The starting design is a 64-residue minibinder that lays its first β-strand along a strand of its target, a CAP domain-containing protein from Favolaschia claudopus. All structures and outcomes here are computational predictions, untested by experiment.

Target sequence: MPSAPSTVNGAYLDAHNEERSTLGVAPLQWNLTLARSASDWSSKCTNHHSNGTLGPLGENLAAGTGAFSVSDAVRYWNLERGTYDPINPQPSHWTQVVWKETTDSGCSVYACPAGVIFPGYGIAQYHVCEYWPAGNVLGTLRSVATCTADCDR

Starting design: MTKFEKLFKERKKVVKKYGLNDDKVIWLSNKIDDDPESENVAFILRSPDGREFILTKKGLRELK

Predicted structure:
């Protein structure tokens, strides 16, 4: 039985590819090496980017208390779609999710102990997604599918 | 006072003024926008009828 719909790995991939499909962008493939890199990073519970220590990868991070699911993490990254300006594009979590030249992703979530990510708060779910080739390369932001159905410019 | 502490105080006012409930605190970051300061922190709040709101440094916004 395929475990994609019932697995954390499948949930990440499905959420990314749902968003990409709305823009006509090719789906990502799951990459186990990227997922291992994501797991190595998420388990550190340090809420900052790996900054190249995992290689030349794109990276999205999210942490949250309570029931902070895979679909929550991807949904919150995708909220930044609403601020994207195709005339003056700026990089965001969303532009990495939908970056058309990115072909592979691998993600992991780790339950960080209470107070580590958010002092004074409970356990935080720390989501890390790695992407290859990296998106959000300045000067190539047009590689994001840059128009909705209403854009004629 | 840090920007997180300012947002935490604003959260208390918003909760009282609008009758919202706390749900979760979240933090988002990516490689280009990464800032180790608390500027990427947000509170997720809910109304009694289940509508979801996000409170950031830019203010309170309903999520749809």
């Amino acid at each position: 039985m395929p475990s994609a719909p019932s697995t954390v790995n499948g949930a990440y991939l499905d959420a990314h590819n749902e968003e990409r499909s709305t823009l006509g962008v090719a789906p990502l493939q799951w990459n186990l090496t990227l997922a291992r890199s994501a797991s190595d990073w998420s388990s550190k519970c340090t809420n900052h980017h790996s900054n190249g220590t995992l290689g030349p990868l794109g990276e999205n991070l999210a942490a949250g208390t309570g029931a902070f699911s895979v679909s929550d993490a991807v949904r919150y990254w995708n909220l930044e779609r609403g601020t994207y300006d195709p005339i003056n594009p700026q990089p965001s979590h969303w532009t990495q999710v939908v970056w058309k030249e990115t072909t592979d992703s691998g993600c992991s979530v780790y339950a960080c102990p209470a107070g580590v990510i958010f002092p004074g708060y409970g356990i935080a779910q720390y989501h890390v997604c790695e992407y290859w080739p990296a998106g959000n390369v300045l000067g190539t932001l047009r590689s994001v599918a840059t128009c909705t159905a209403d854009c004629d410019r | 006072m840090t920007k997180f502490e300012k947002l935490f105080k604003e959260r208390k006012k918003v909760v009282k003024k609008y009758g919202l409930n706390d749900d979760k605190v979240i933090w988002l970051s990516n490689k280009i926008d990464d800032d180790p300061e608390s500027e990427n922190v947000a509170f997720i709040l809910r109304s009694p009828d289940g509508r979801e709101f996000i409170l950031t440094k830019k203010g309170l916004r309903e999520l749809k």

Binder residues V25, W27 and S29 form backbone hydrogen bonds with target T65, A63 and L61, respectively. The side chains of binder V25 and W27 meet target F118, while binder I26, L28 and I44 gather around target Y76. From the third strand, binder E52 forms a salt bridge with target R75. Each trial makes substitutions in the template, the best binder so far, and is compared with it.

Trial 1, K31E/D33E, performs about the same as the template in silico, so neither substitution is kept. In the loop after the first strand, binder E31 retains the backbone hydrogen bond to target H49, loses the bond to the L57 backbone and sits near the like-charged target E59. Neither acid at binder position 33 finds a steady partner.

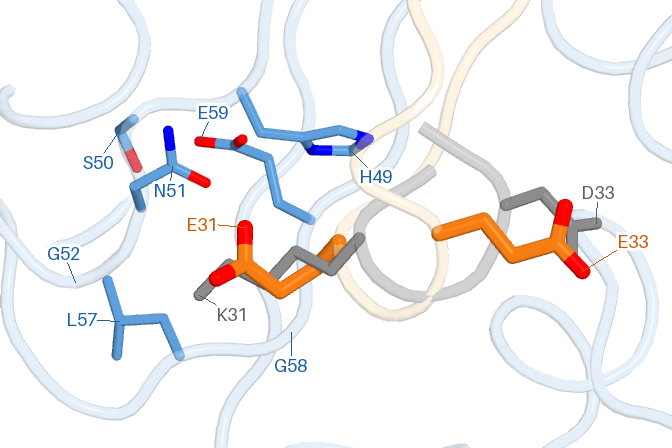
K31E/D33E near target H49, L57 and E59, with old side chains gray, new ones orange and target residues blue. Here and below, any dashes link polar atoms that lie close in one sampled model; only those that persist from model to model count as bonds in the text.

Trial 2, I32L, also comes out level and is set aside. Binder I32 rests against target P91 and N136, whereas leucine only grazes P91, suggesting that this loop contact contributes little.

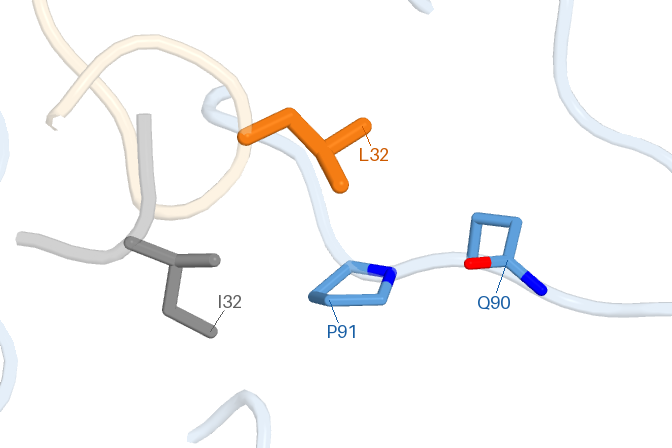
I32L beside target Q90 and P91, with the old binder laid onto the new pose.

In trial 3, W27F outperforms the template in silico by a wide margin and replaces it. The smaller ring preserves the strand's pairing with target A63 and its contact with F118, while giving up N47 and L61. The binder's first helix joins the interface, with its F4 reaching target N47 and F118, and its F8 reaching F118. A plausible reading is that phenylalanine leaves room for an aromatic cluster around target F118, outweighing the contacts that binder K24 and I26 lose.

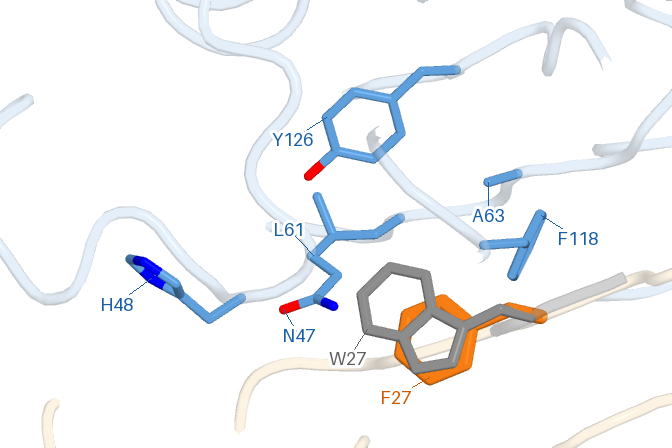
W27F among target N47, L61, A63 and F118.

Trial 4, D23L, underperforms badly and is discarded. Both side chains at this loop position only brush target T65. Elsewhere, binder V25 loses its packing against target T65, and binder D33 its hydrogen bond to the target L138 backbone. Aspartate may help shape the loop, but the local contacts do not explain so large a drop.

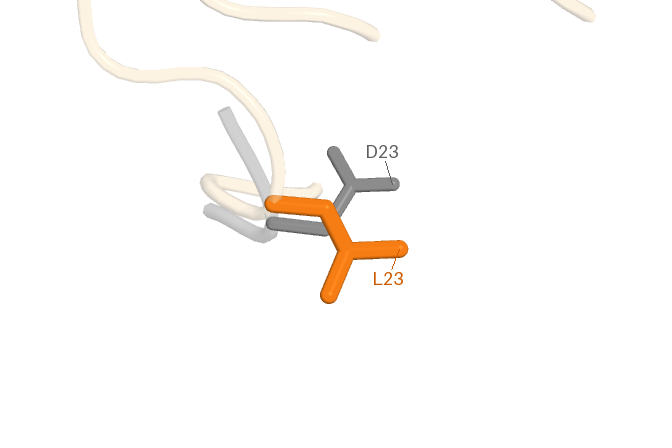
D23L, with no target residue close enough to be drawn.

N40W, in trial 5, is rejected after underperforming by a large margin. On the binder's second strand, N40 hydrogen-bonds to the backbone of target P91. Tryptophan loses that bond and makes only glancing contact with target E80 and H93, so its bulk apparently buys little. Binder K31 also loses a backbone bond to target N136.

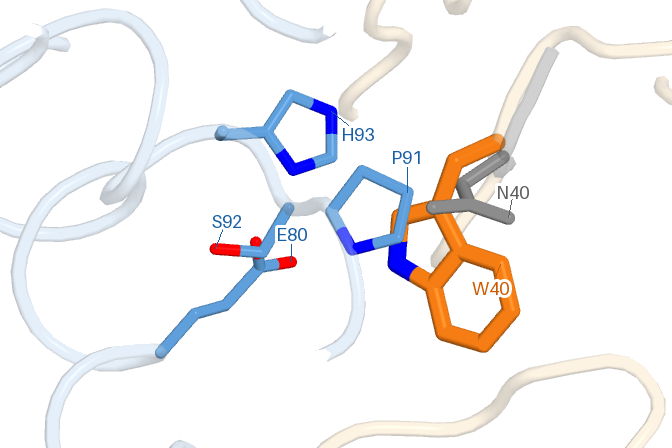
N40W near target E80, P91, S92 and H93.

Trial 6, N21S, makes no appreciable difference, and the template stands. Neither residue at this loop position has a lasting contact with the target.

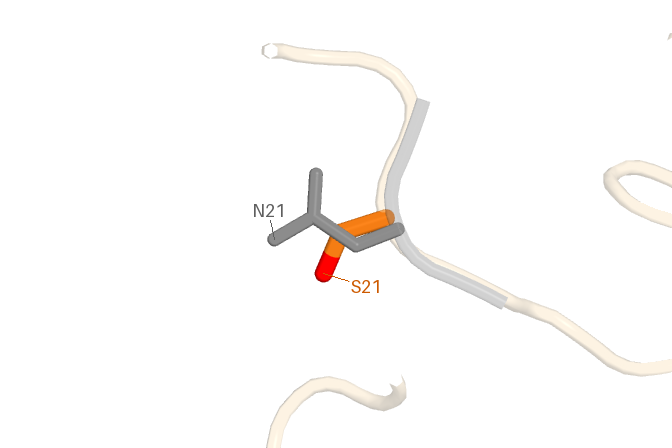
N21S, with no target residue near enough to show.

With D33Y/A42S, trial 7 outperforms the template in silico, and both substitutions are carried forward. In the template, binder D33 hydrogen-bonds to the backbones of target N136 and L138. Tyrosine keeps the backbone pairing with N136 and trades the other bond for contact with target P56, L57, A134 and V137, a nonpolar patch well suited to a ring. Nearby, binder K31 gives up its hydrogen bonds to target H49, L57 and E59. Binder position 42 stays out of contact, making Y33 the likelier contributor, though the pair is not separated.

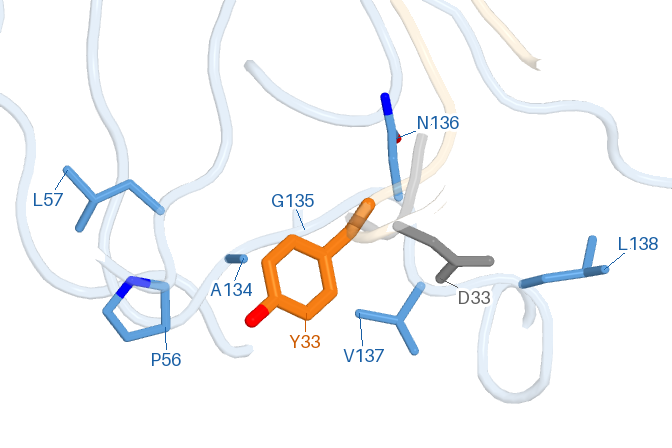
D33Y beside target P56, L57, A134, N136 and V137.

Trial 8, V25L/E52Q, underperforms and is dropped. Binder L25 maintains the backbone bonds to target T65 and still meets F118 and Y121. Binder Q52, being uncharged, loses the salt bridge to target R75, and the hydrogen bond to Y76 goes too. That looks the costlier change, although binder R11 also loses its bond to target Y121 and either substitution could be responsible.

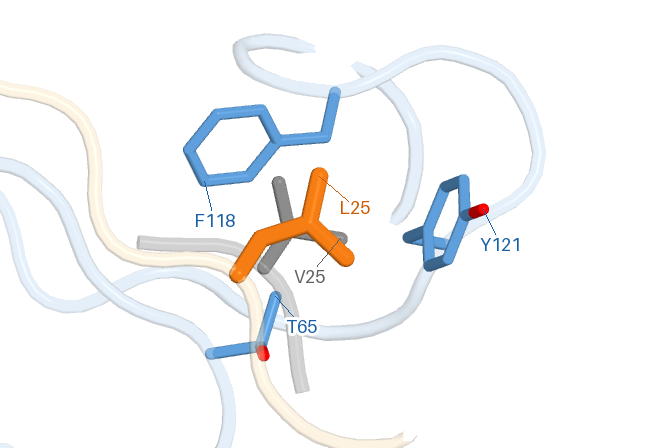
V25L beside target T65, F118 and Y121.

Trial 9, I26V/R46T/I54Q, outperforms the template in silico and takes its place. Binder V26 touches target F68 and Y76 just as isoleucine does, and binder position 46 remains without a steady partner. On the third strand, Q54 adds a hydrogen bond to target E80, an acid that isoleucine cannot bond with. Binder R61 and L63 also gain contact with target T83 and Y76, respectively. Better engagement of this target helix may explain the gain, but no single substitution can be credited.

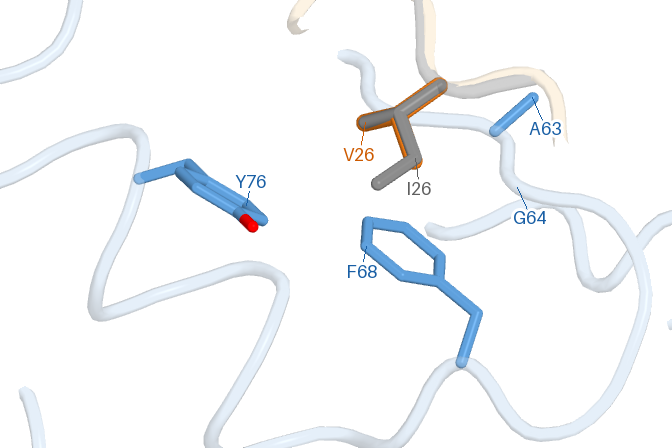
I26V next to target F68 and Y76.

In trial 10, E52R underperforms, leaving the template in place. Binder E52 pairs with target R75 and both hydrogen-bonds to and leans against Y76. Arginine loses all of this and puts a positive charge beside R75. Because this substitution comes alone, it is good evidence that the site favors an acid over a base.

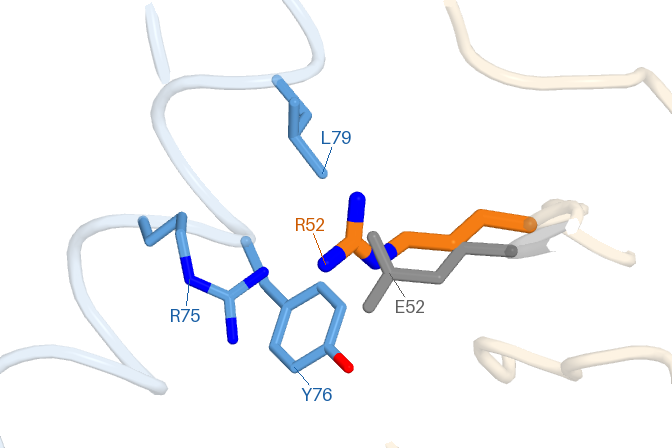
E52R facing target R75, Y76 and L79.

F27M/S29G/D34G underperforms in trial 11 and is not retained. Binder M27 matches the template phenylalanine's contacts with target N47, A63 and F118. Binder G29 stays paired with target L61 but loses serine's hydrogen bonds to H49, while binder G34 in the loop only skims target L138. The lost bonds and the flexibility that glycine brings are plausible causes, though the effects cannot be separated.

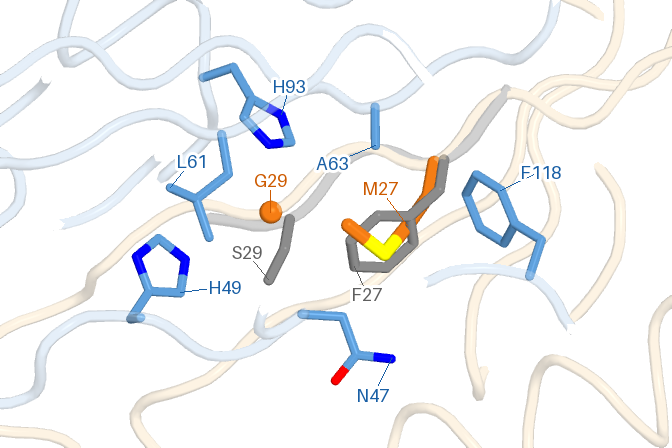
S29G and F27M near target N47, H49, L61, A63, H93 and F118.

Trial 12, I44V, ties with the template and is not adopted. Either side chain reaches target Y76 from the binder's second strand, so the extra carbon of isoleucine seems dispensable.

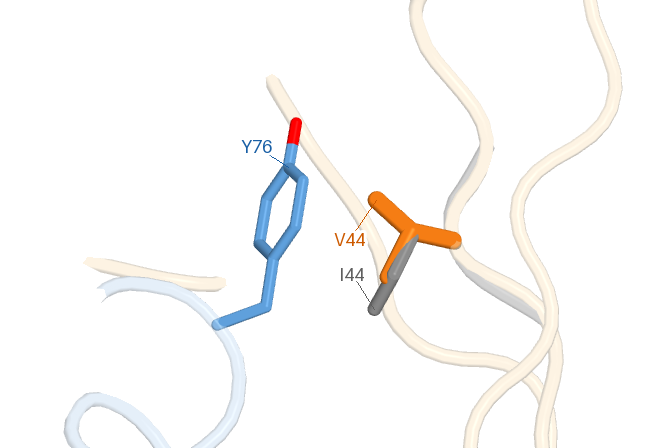
I44V beside target Y76.

Trial 13, L28Y/P36S, underperforms heavily, and the template holds. Binder L28 sits among target A62, Y76 and H93, and tyrosine adds W77 to these. However, binder S29 loses its backbone bond to target H49 and binder F27 loses target N47, hinting that the larger ring disturbs the strand. Binder S36 also lacks proline's contact with target N51, so the loop may share the blame.

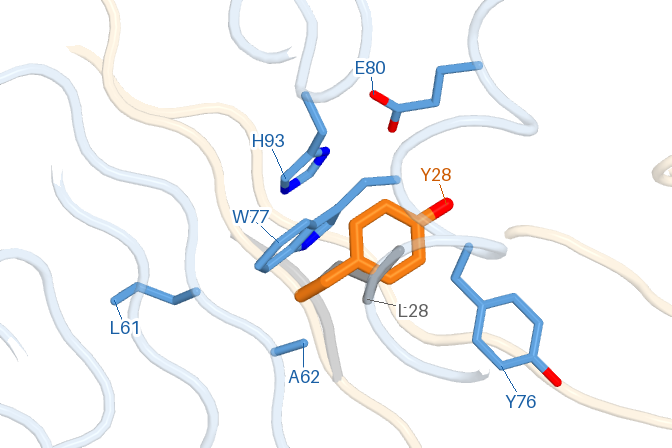
L28Y among target A62, Y76, W77 and H93.

Trial 14 tries F8L/E52F, which underperforms by far and is abandoned. In the binder's helix, F8 lies against target F118, P119 and Y121, whereas leucine only brushes the last two. Binder R11 and D22 lose their hydrogen bonds to target Y121 as well. Binder F52 meets target Y76 and L79 but cannot form glutamate's salt bridge or hydrogen bond. Both sites appear weakened in the model.

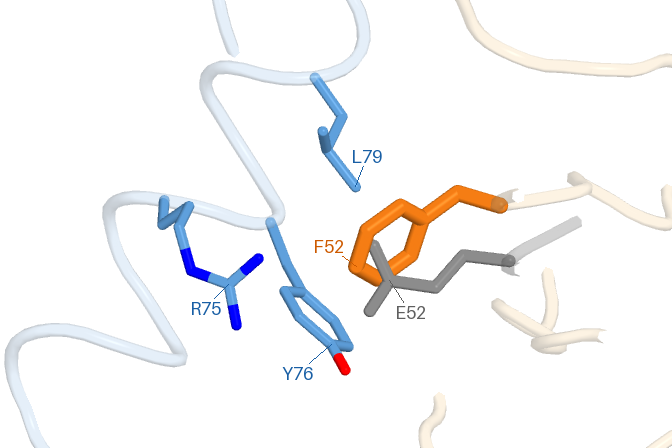
E52F beside target R75, Y76 and L79.

A large underperformance follows V25W/S29H/R61S in trial 15, so none is kept. Binder W25 preserves valine's contacts and adds packing against target T65, but binder D22 loses hold of target Y121. Binder H29 touches target H48, H49 and L61 without serine's hydrogen bonds to H49, and binder S61 loses arginine's contact with target T83. The strand may have little room for larger residues, though no substitution is isolated.

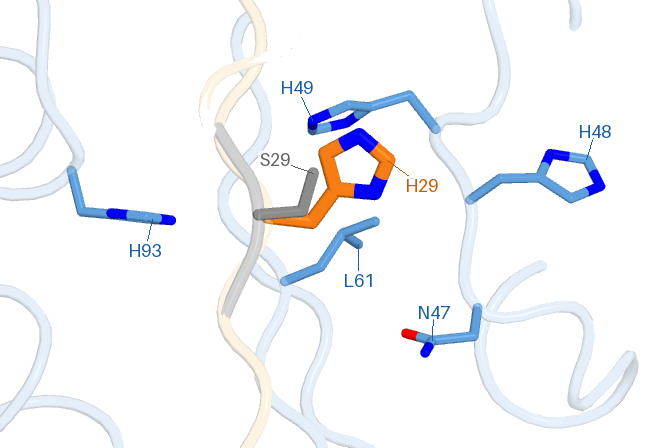
S29H near target H48, H49, L61 and H93.

Trial 16, R11Q/F27N/E52N, severely underperforms in silico and is discarded. The variant cannot be placed reliably on the target, so its contacts are unknown. In the template, binder R11 bonds to target Y121, binder F27 meets target F118, and binder E52 pairs with target R75. Replacing them all with amides probably removes too much support at once.

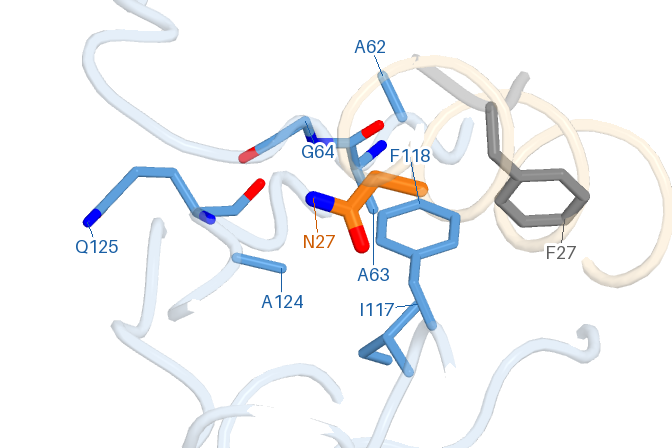
F27N near target A63 and F118, with the variant laid onto the earlier design's pose.

In trial 17, L28N/K31R underperforms and is left behind. Binder N28 gains a hydrogen bond to target W77 and still touches H93, but loses leucine's contact with A62 and Y76. Binder R31 stays against target H49 and hydrogen-bonds to N51, which binder P36 no longer reaches. The new polar bonds seem not to repay the lost nonpolar packing, though either substitution may contribute.

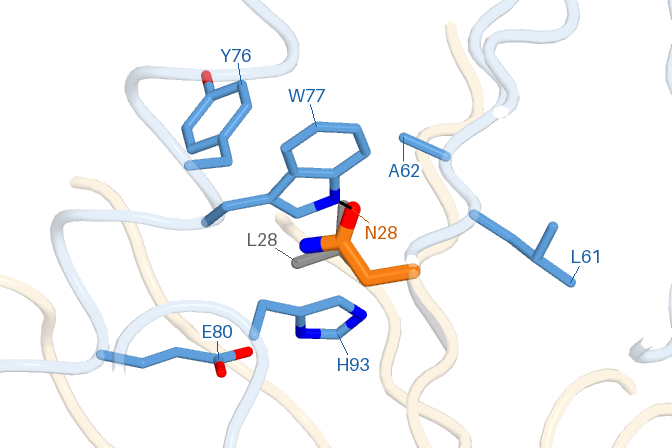
L28N among target A62, Y76, W77 and H93.

The best design overall is the template from trial 9, carrying I26V/W27F/D33Y/A42S/R46T/I54Q. It far outperforms the starting design in silico, and its interface is predicted with confidence.

Final design: MTKFEKLFKERKKVVKKYGLNDDKVVFLSNKIYDDPESENVSFILTSPDGREFQLTKKGLRELK

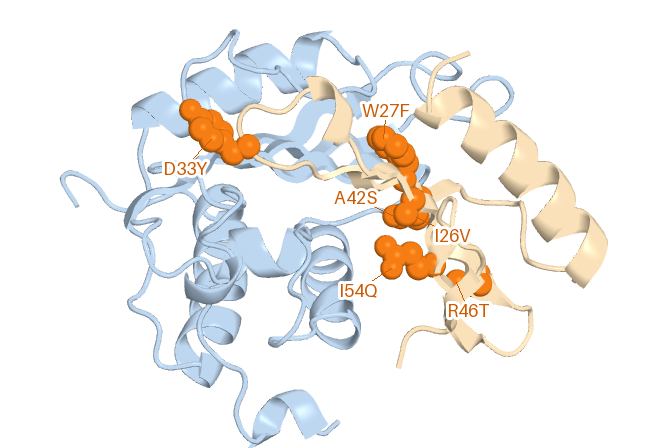
The final complex, with the target pale blue, the binder pale orange and the side chains that differ from the start as orange spheres.

For this target, the predictions favor a binder strand whose positions 25, 27 and 29 pair with target T65, A63 and L61. The clearest side-chain preferences are phenylalanine over tryptophan at binder 27, clustered with binder F4 and F8 around target F118, and glutamate at binder 52, facing target R75 and Y76. Aliphatic residues at binder 26, 28 and 44 suit the surface around target Y76, with valine sufficient at 44.

More tentatively, since the evidence comes from combined substitutions, the predictions favor valine at binder 25, serine at 29 to bond with target H49, tyrosine at 33 for the patch around target L57 and V137, and glutamine at 54 for target E80. They disfavor arginine at binder 52, leucine at 23 and tryptophan at 40, and suggest caution with either a larger ring or a polar residue in place of binder L28.